Sequence changes in an antibody Fv designed against ribonuclease P protein component 1

The target is ribonuclease P protein component 1 from Candidatus Bathyarchaeota archaeon.

Target sequence: MRTPSNLAYHELIGLPVRVIDPKDNTTVFSGKVVWETKNTLIIISEKGRRLTIPKHHRVFVFKLGDKEVVLKGESIAFRPEDRTGRIDP

Starting Fv, with heavy (HC) and light (LC) chains each numbered sequentially: VH: EVQLLESGGGLVQPGGSLRLSCAASGFTFSNNTMSWVRQAPGKGLEWVSAISGSGGSTYYADSVKGRFTISRDNSKNTLYLQMNSLRAEDTAVYYCVKGFGRNFLLGFHIMESWGRGTTVTVSS VL: QSVLTQPPSVSEAPGQRVTIACSGSSSNFGGRPVSWYQQLPGKAPTLLIYYDDYRGSGVSDRFSGSKSGTSASLAISGLQSEDEADYYCAALDNDRDRAVFGGGTKVTVL

A model of the two together, with the target as the first chain:
């Protein structure tokens, strides 16, 4: 079960996301996660465009139910199979 | 320059009430989350409460929930903390804190600017 | 409740490097960003580091932050007498919509 405390170890596909510039905390993109690689998230923006977003030097705010979860992109810069399923709290 | 000036501290008996104020200047007040953080004498920092820029969302530490109420008046650039049912363990310096980033609700966890604090003493 | 754990004190000679660890109760803070604060004696805290490794405005590059696995770290290089202070880490606790501080670390310059 995905929770705010364990989200970094769970699948991110399907979650609404905002992409934040960490230098000034501004939202630069928003959308829904459709895929990921070790170093990128692929999102569909609110306008329907597919964007490939580097994980490094970005902060991500995921929506999980009625809560928002802030993750630094470096903390999720792993291949999905290496990151998911390792700890299932 | 961001300035945060707390007032309203003082000596109060257990069970009493105080209202803290924080006058803010040097930024567009309504754009930022604000927090109260306290520090008991000789102890570490404890986050107490936060409020969104609009005032529509509020958050509390378990130790104060139900007793303290955070609020703001954006027309007066002022943050408030109403403290009721005060206890000896509420004795601390209370800091007014500006959260990082404009219009970012969770920005309160990055405590960008701090006031000098106001002292609350709860004793019989 | 979850507490961020810091050593109570560290000491080092002038010019040397000191490192302060900050550990959460959950394994790597769940990827949560960490911020660091300096509190000089008798003063209010000031922001040093946010999002693990970004320096606050006007903060010397002698201060650096990092995060690895289960621990965040603040490093102070070229230690000077004016660095004698208490240092606190903080993070967001998303399960409870709150911020939490570590217990603080007193840095002494020998």
């Amino acid at each position: 079960m995905r929770t705010p405390s364990n989200l970094a170890y769970h699948e991110l596909i399907g979650l609404p996301v905002r992409v934040i510039d960490p230098k000034d905390n501004t939202t630069v993109f928003s959308g829904k996660v459709v895929w990921e690689t070790k170093n990128t998230l692929i999102i569909i923006s609110e306008k329907g465009r597919r964007l490939t977003i580097p994980k490094h030097h970005r902060v991500f705010v995921f929506k999980l139910g009625d809560k928002e979860v802030v993750l630094k992109g470096e903390s999720i810069a792993f291949r999905p199979e290496d990151r998911t399923g390792r700890i299932d709290p | 320059e961001v300035q945060l000036l707390e007032s309203g501290g003082g000596l109060v008996q257990p069970g009493g009430s105080l209202r803290l104020s924080c006058a803010a200047s040097g930024f567009t007040f309504s754009n930022n989350t604000m927090s109260w953080v306290r520090q008991a004498p000789g102890k570490g920092l404890e986050w107490v409460s936060a409020i969104s820029g609009s005032g529509g969302s509020t958050y509390y530490a378990d130790s104060v929930k139900g007793r303290f109420t955070i609020s703001r008046d954006n027309s007066k650039n002022t943050l408030y903390l109403q403290m009721n049912s005060l206890r000896a363990e509420d004795t601390a310096v209370y800091y007014c804190v500006k959260g990082f980033g404009r219009n970012f609700l969770l920005g309160f966890h990055i405590m960008e600017s701090w006031g000098r604090g106001t002292t609350v003493t709860v004793s019989s | 409740q979850s507490v961020l754990t810091q050593p109570p004190s560290v000491s080092e000679a002038p010019g040397q490097r000191v490192t302060i660890a900050c550990s959460g109760s959950s394994s790597n803070f769940g990827g949560r960003p960490v911020s660091w604060y300096q509190q000089l004696p008798g003063k209010a805290p000031t922001l040093l580091i946010y999002y693990d490794d970004y320096r606050g405005s006007g903060v010397s590059d002698r201060f650096s932050g990092s995060k690895s696995g289960t621990s965040a770290s603040l490093a102070i290089s070229g230690l000077q007498s004016e660095d004698e202070a208490d240092y606190y880490c903080a993070a967001l606790d998303n399960d409870r919509d709150r911020a939490v501080f570590g217990g603080g670390t007193k840095v002494t310059v020998l």

All structures and mutation effects described here are computational predictions, not measurements.

Step 1, LC Y54A, is predicted to impair binding. The tyrosine, in CDR-L2, rests against target P22, and the alanine variant cannot be placed reliably on the target. Aromatic rings pack well on proline, and a methyl group is probably too small to do the same.

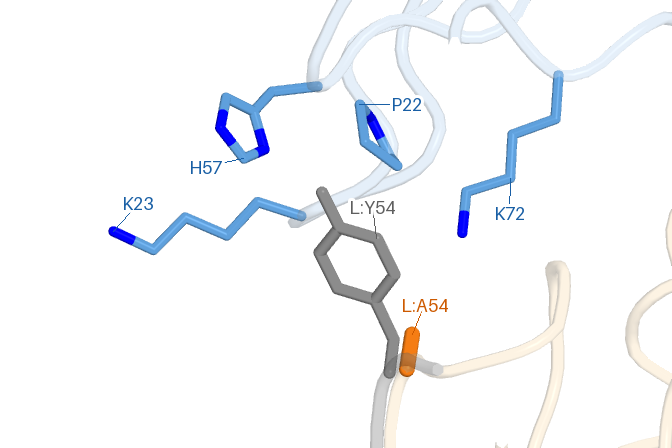
LC Y54A near target P22, K23, H57 and K72, with the old side chain gray, the new one orange and target residues blue. Only one of the repeated predictions is pictured each time, with dashes for its possible hydrogen bonds; some don't hold up in repeat predictions, and the text doesn't count them.

In step 2, LC Y51Q weakens the modelled interaction. This CDR-L2 tyrosine lies against target P22, N25 and V59, and hydrogen bonds to N25 through its side chain and to K72 through its backbone. The variant's binding mode is uncertain, but glutamine, though able to hydrogen bond, presumably cannot replace the ring's broad surface.

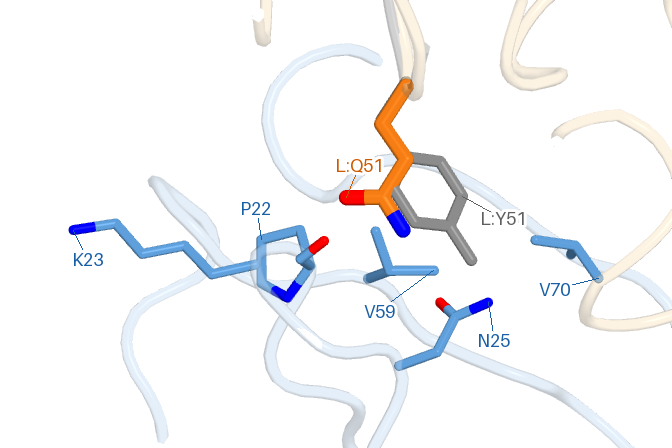
LC Y51Q, overlaid on the earlier pose, with target P22, K23, N25, V59 and V70.

Step 3 combines LC Y50W+D53N, and predicted binding is weaker. Framework residue LC Y50 only grazes target P22 and K23, whereas LC D53 forms a salt bridge with target K72. No dependable complex emerges, and either the lost charge or the bulkier ring could be responsible. The starting design remains the current lead.

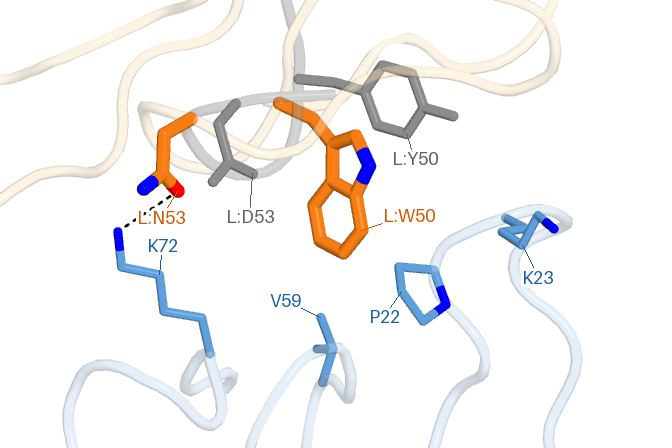
LC Y50W+D53N with target P22, K23, V59 and K72.

With LC G31F in step 4, the modelled interaction gets stronger. The CDR-L1 glycine makes only glancing contact, while phenylalanine packs against the target's helical residues A8, Y9 and S75, apparently covering an unused surface. Elsewhere, LC D52 goes from packing on target K72 to a salt bridge with it, and LC L92 gains contact with target V70. This variant becomes the current lead.

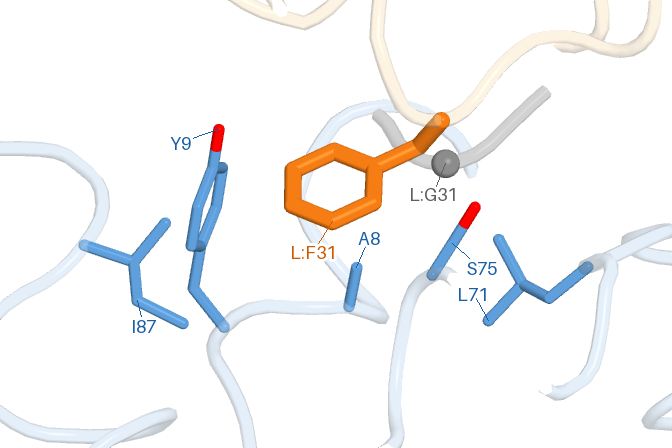
LC G31F with target A8, Y9, L71, S75 and I87.

Step 5, LC Y54T, makes predicted binding much weaker. In the current lead the tyrosine contacts both target P22 and K23, and with threonine the Fv has no well-defined placement. As with alanine, the short side chain probably cannot reach across this loop.

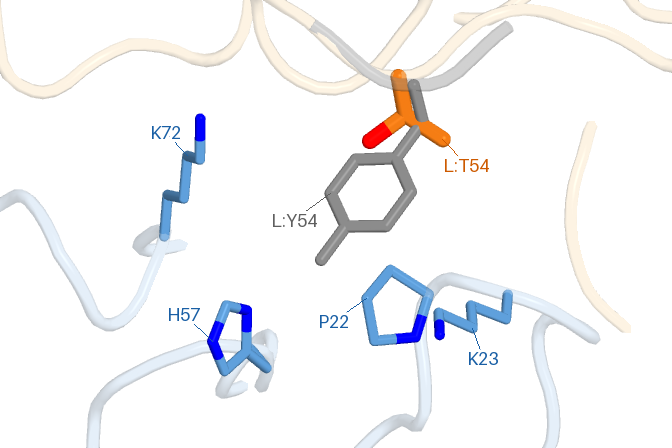
LC Y54T with target P22, K23, H57 and K72.

In step 6, LC Y54T+D97E is predicted to impair binding severely. The ring over target P22 and K23 is again removed, and the CDR-L3 aspartate that pairs with target K67 is lengthened but keeps its charge. The new contacts are uncertain. Because LC Y54T alone causes a large loss, little can be concluded about the glutamate.

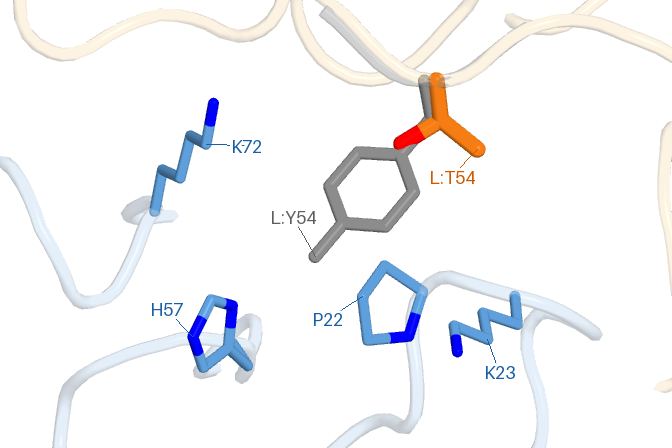
LC Y54T, from the double mutant, with target P22, K23, H57 and K72.

Step 7 introduces HC L106N+LC Y54W, and the modelled interaction gets much weaker. The CDR-H3 leucine packs on target E68 and V70, and the tyrosine on target P22 and K23. A polar amide may suit the valine poorly, and tryptophan may not fit where tyrosine does, but the variant has no reliable structure and the two effects cannot be separated.

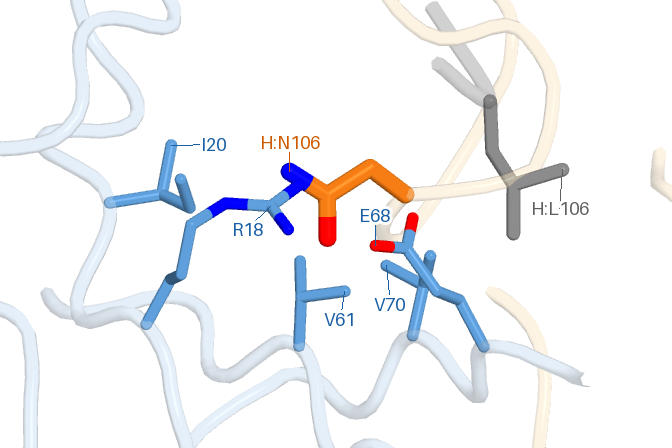
HC L106N, overlaid on the earlier pose, with target R18, I20, V61, E68 and V70.

Predicted binding is much weaker with LC S27T+D52M in step 8. LC S27 only brushes target Y9, while LC D52 is salt-bridged to target K72. The variant is not docked with confidence. Loss of the charge pair is the more obvious explanation, although threonine may contribute.

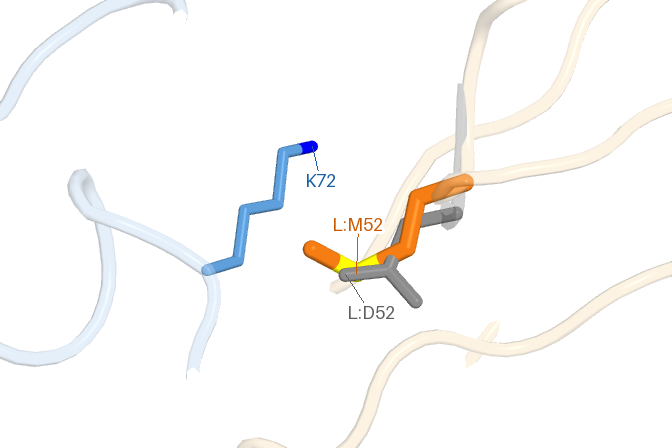
LC D52M, overlaid on the earlier pose, with target K72.

Step 9, HC L105G+LC D52N, greatly weakens the modelled interaction. Glycine removes the side chain that rests on target E68 and may loosen CDR-H3, while asparagine keeps the shape of aspartate without the charge that attracts target K72. The resulting complex is too uncertain to show which matters more.

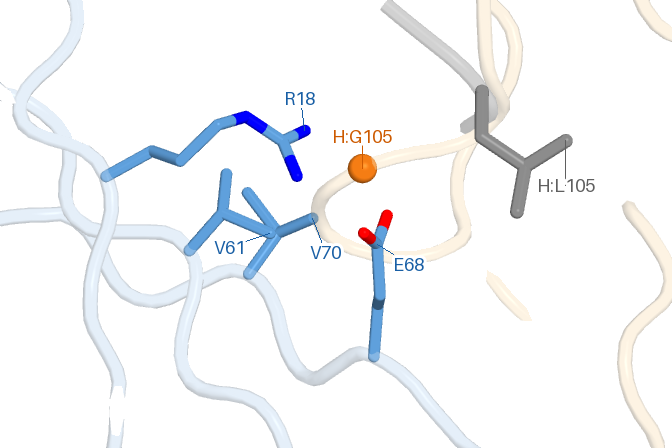
HC L105G, overlaid on the earlier pose, with target R18, V61, E68 and V70.

In step 10, LC Y50A is predicted to impair binding. In the current lead this tyrosine hydrogen bonds to the backbone of target P22 and K23, whereas alanine makes no consistent contact. HC F100 also loses its hold on target D24 and its backbone bond to N25, and LC L92 leaves target V70. New contacts from HC N103, HC H109 and LC N94, to target E68, V70 and P4 respectively, apparently do not compensate.

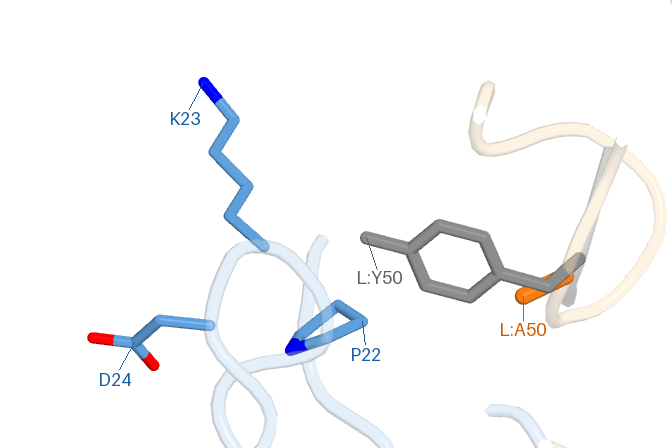
LC Y50A with target P22, K23 and D24.

Step 11 introduces LC N28Y+D97Q, and predicted binding is much stronger. In CDR-L1, an asparagine bonded to the backbone of target S5 gives way to a tyrosine that packs on S5, N6, Y9 and D88 and hydrogen bonds to D88. In CDR-L3, glutamine trades the salt bridge with target K67 for packing on that lysine and a hydrogen bond to the E68 backbone. LC N94 also gains target P4, while LC Y54 loses target K23. The broader coverage plausibly explains the gain, though neither mutation is tested alone. Both are carried into the current lead.

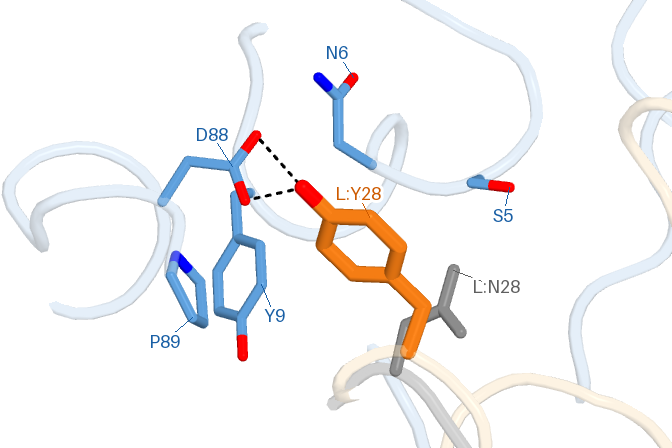
LC N28Y with target S5, N6, Y9, D88 and P89.

With HC R102N+LC Y50Q in step 12, the modelled interaction gets much weaker. The arginine's marginal contact with target N25 disappears, and glutamine merely skims target P22 where tyrosine bonded to the loop backbone. HC F100 loses target K23 and HC F104 loses target N25 and V61, although LC P33 gains target V70. The result agrees with a need for LC Y50, but the HC mutation may also unsettle CDR-H3.

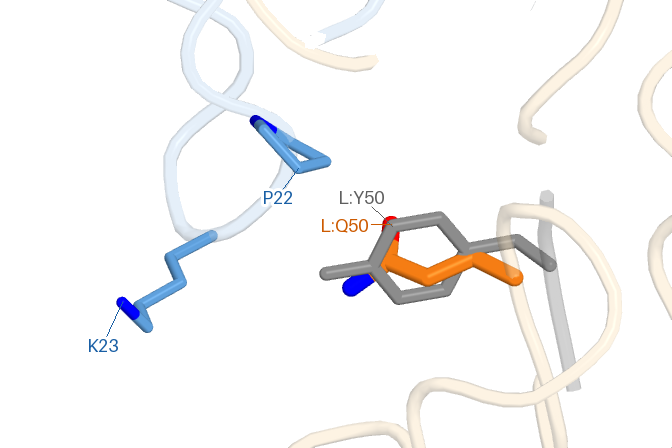
LC Y50Q with target P22 and K23.

Step 13, LC Y54S+N94K, is predicted to impair binding sharply. Serine removes the ring on target P22, and lysine replaces a CDR-L3 asparagine that sits against target P4 and V69 and hydrogen bonds to the V70 backbone. No trustworthy arrangement results. A long, charged side chain may fit this site poorly, but shortening LC Y54 could be sufficient to explain the loss.

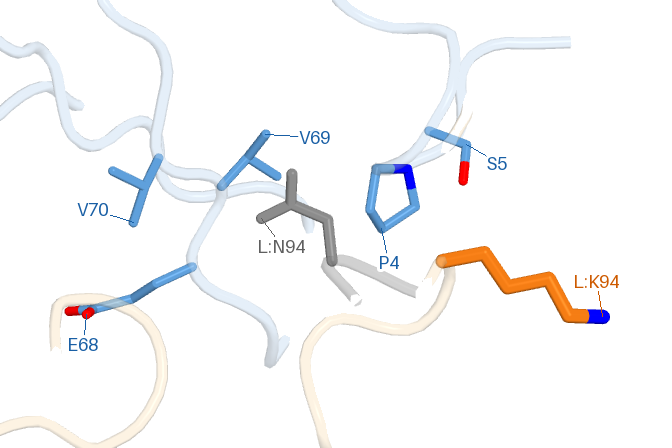
LC N94K, overlaid on the earlier pose, with target P4, S5, E68, V69 and V70.

In step 14, HC N103D+F104Y is predicted to improve binding. Where asparagine hardly reaches target R18, aspartate bonds to it through its own backbone, packs on T26 and T27, and hydrogen bonds to both the side chain and backbone of T27. Tyrosine keeps the phenylalanine's packing on target N25, V61 and V70, adding contact with I20 and a hydrogen bond to N25. The backbones of HC L105 and L106 also gain bonds to target E68. Together the mutations seem to seat CDR-H3 more closely on the target's strands, and both join the current lead.

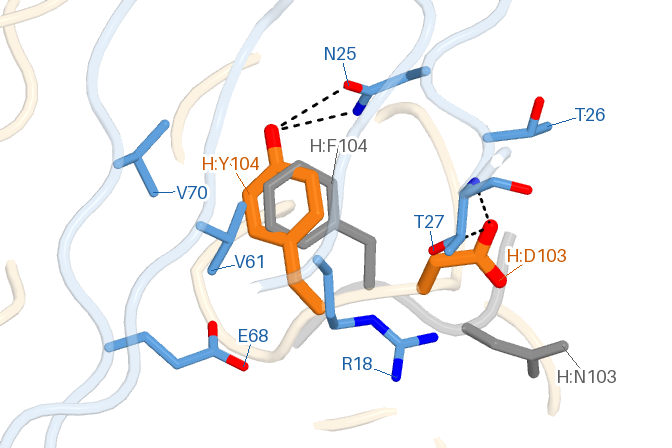
HC N103D+F104Y with target R18, N25, T26, T27, V61, E68 and V70.

Predicted binding is weaker with HC L106A+LC Y50F in step 15. Alanine still touches target V70 but loses the leucine's packing and backbone bond with E68. Phenylalanine lacks the hydroxyl that bonds to the backbone of target P22 and K23, and now meets them only lightly. HC D103 also loses its bond to the target T27 backbone, and LC F31 its contact with target L71. Both mutations remove interactions, so both may contribute.

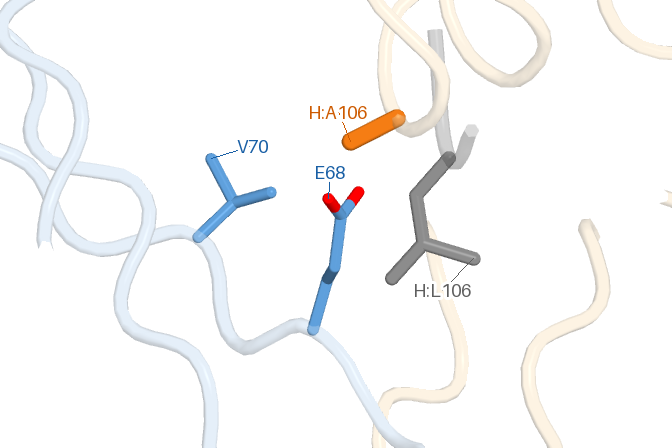
HC L106A with target E68 and V70.

Step 16, LC D52Q, weakens the modelled interaction. Aspartate both packs on target K72 and forms a salt bridge with it, whereas neutral glutamine scarcely contacts it. LC F31 again loses target L71. This single mutation suggests that the negative charge matters, consistent with the double mutants carrying methionine or asparagine here.

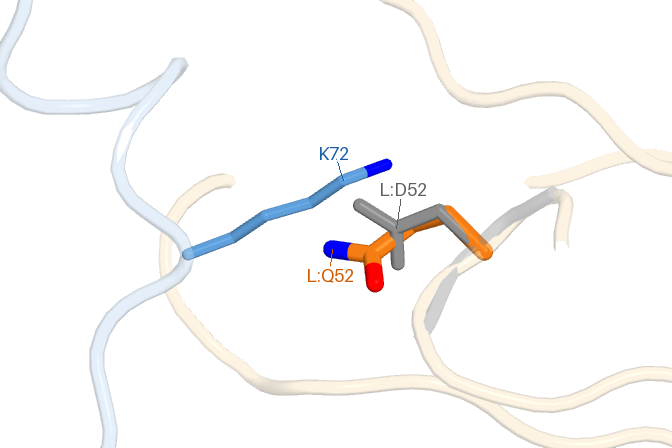
LC D52Q with target K72.

The best design overall is that of step 14, which carries HC N103D+F104Y and LC N28Y+G31F+D97Q. Its interface is modelled with confidence, and its predicted binding is much stronger than that of the starting Fv.

Final sequence: VH: EVQLLESGGGLVQPGGSLRLSCAASGFTFSNNTMSWVRQAPGKGLEWVSAISGSGGSTYYADSVKGRFTISRDNSKNTLYLQMNSLRAEDTAVYYCVKGFGRDYLLGFHIMESWGRGTTVTVSS VL: QSVLTQPPSVSEAPGQRVTIACSGSSSYFGFRPVSWYQQLPGKAPTLLIYYDDYRGSGVSDRFSGSKSGTSASLAISGLQSEDEADYYCAALDNDRQRAVFGGGTKVTVL

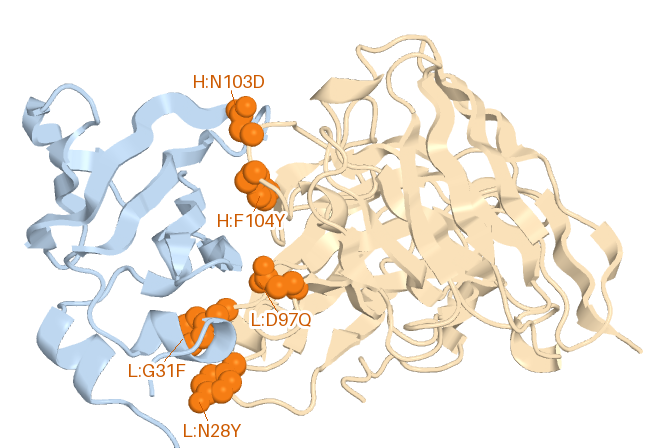
The whole final complex, with the target pale blue, the binder pale orange and side chains that differ from the start as orange spheres.

Against this target, the predictions favor aromatic side chains at LC 28 and 31, where tyrosine and phenylalanine cover the helical surface around target S5, A8, Y9 and S75. They favor keeping tyrosine at LC 50, 51 and 54 around target P22, with the first two also supplying hydrogen bonds, and aspartate at LC 52 and 53 opposite target K72. Along the target's strands, the preferred CDR-H3 has HC D103 bonding to target T27, HC Y104 spanning target I20, N25, V61 and V70, and leucines at HC 105 and 106 against target E68. In CDR-L3, the neutral amides LC N94 and Q97 bond to the backbone of target V70 and E68, respectively.

Of the favorable mutations, only LC G31F is isolated, so the others are best adopted as the pairs tested. The changes most clearly disfavored in the predictions are replacing LC Y50, Y51 or Y54 with smaller side chains and removing the charge of LC D52. On the weaker evidence of double mutants, neutralizing LC D53, placing lysine at LC 94, and making the CDR-H3 leucines smaller or polar are also best avoided.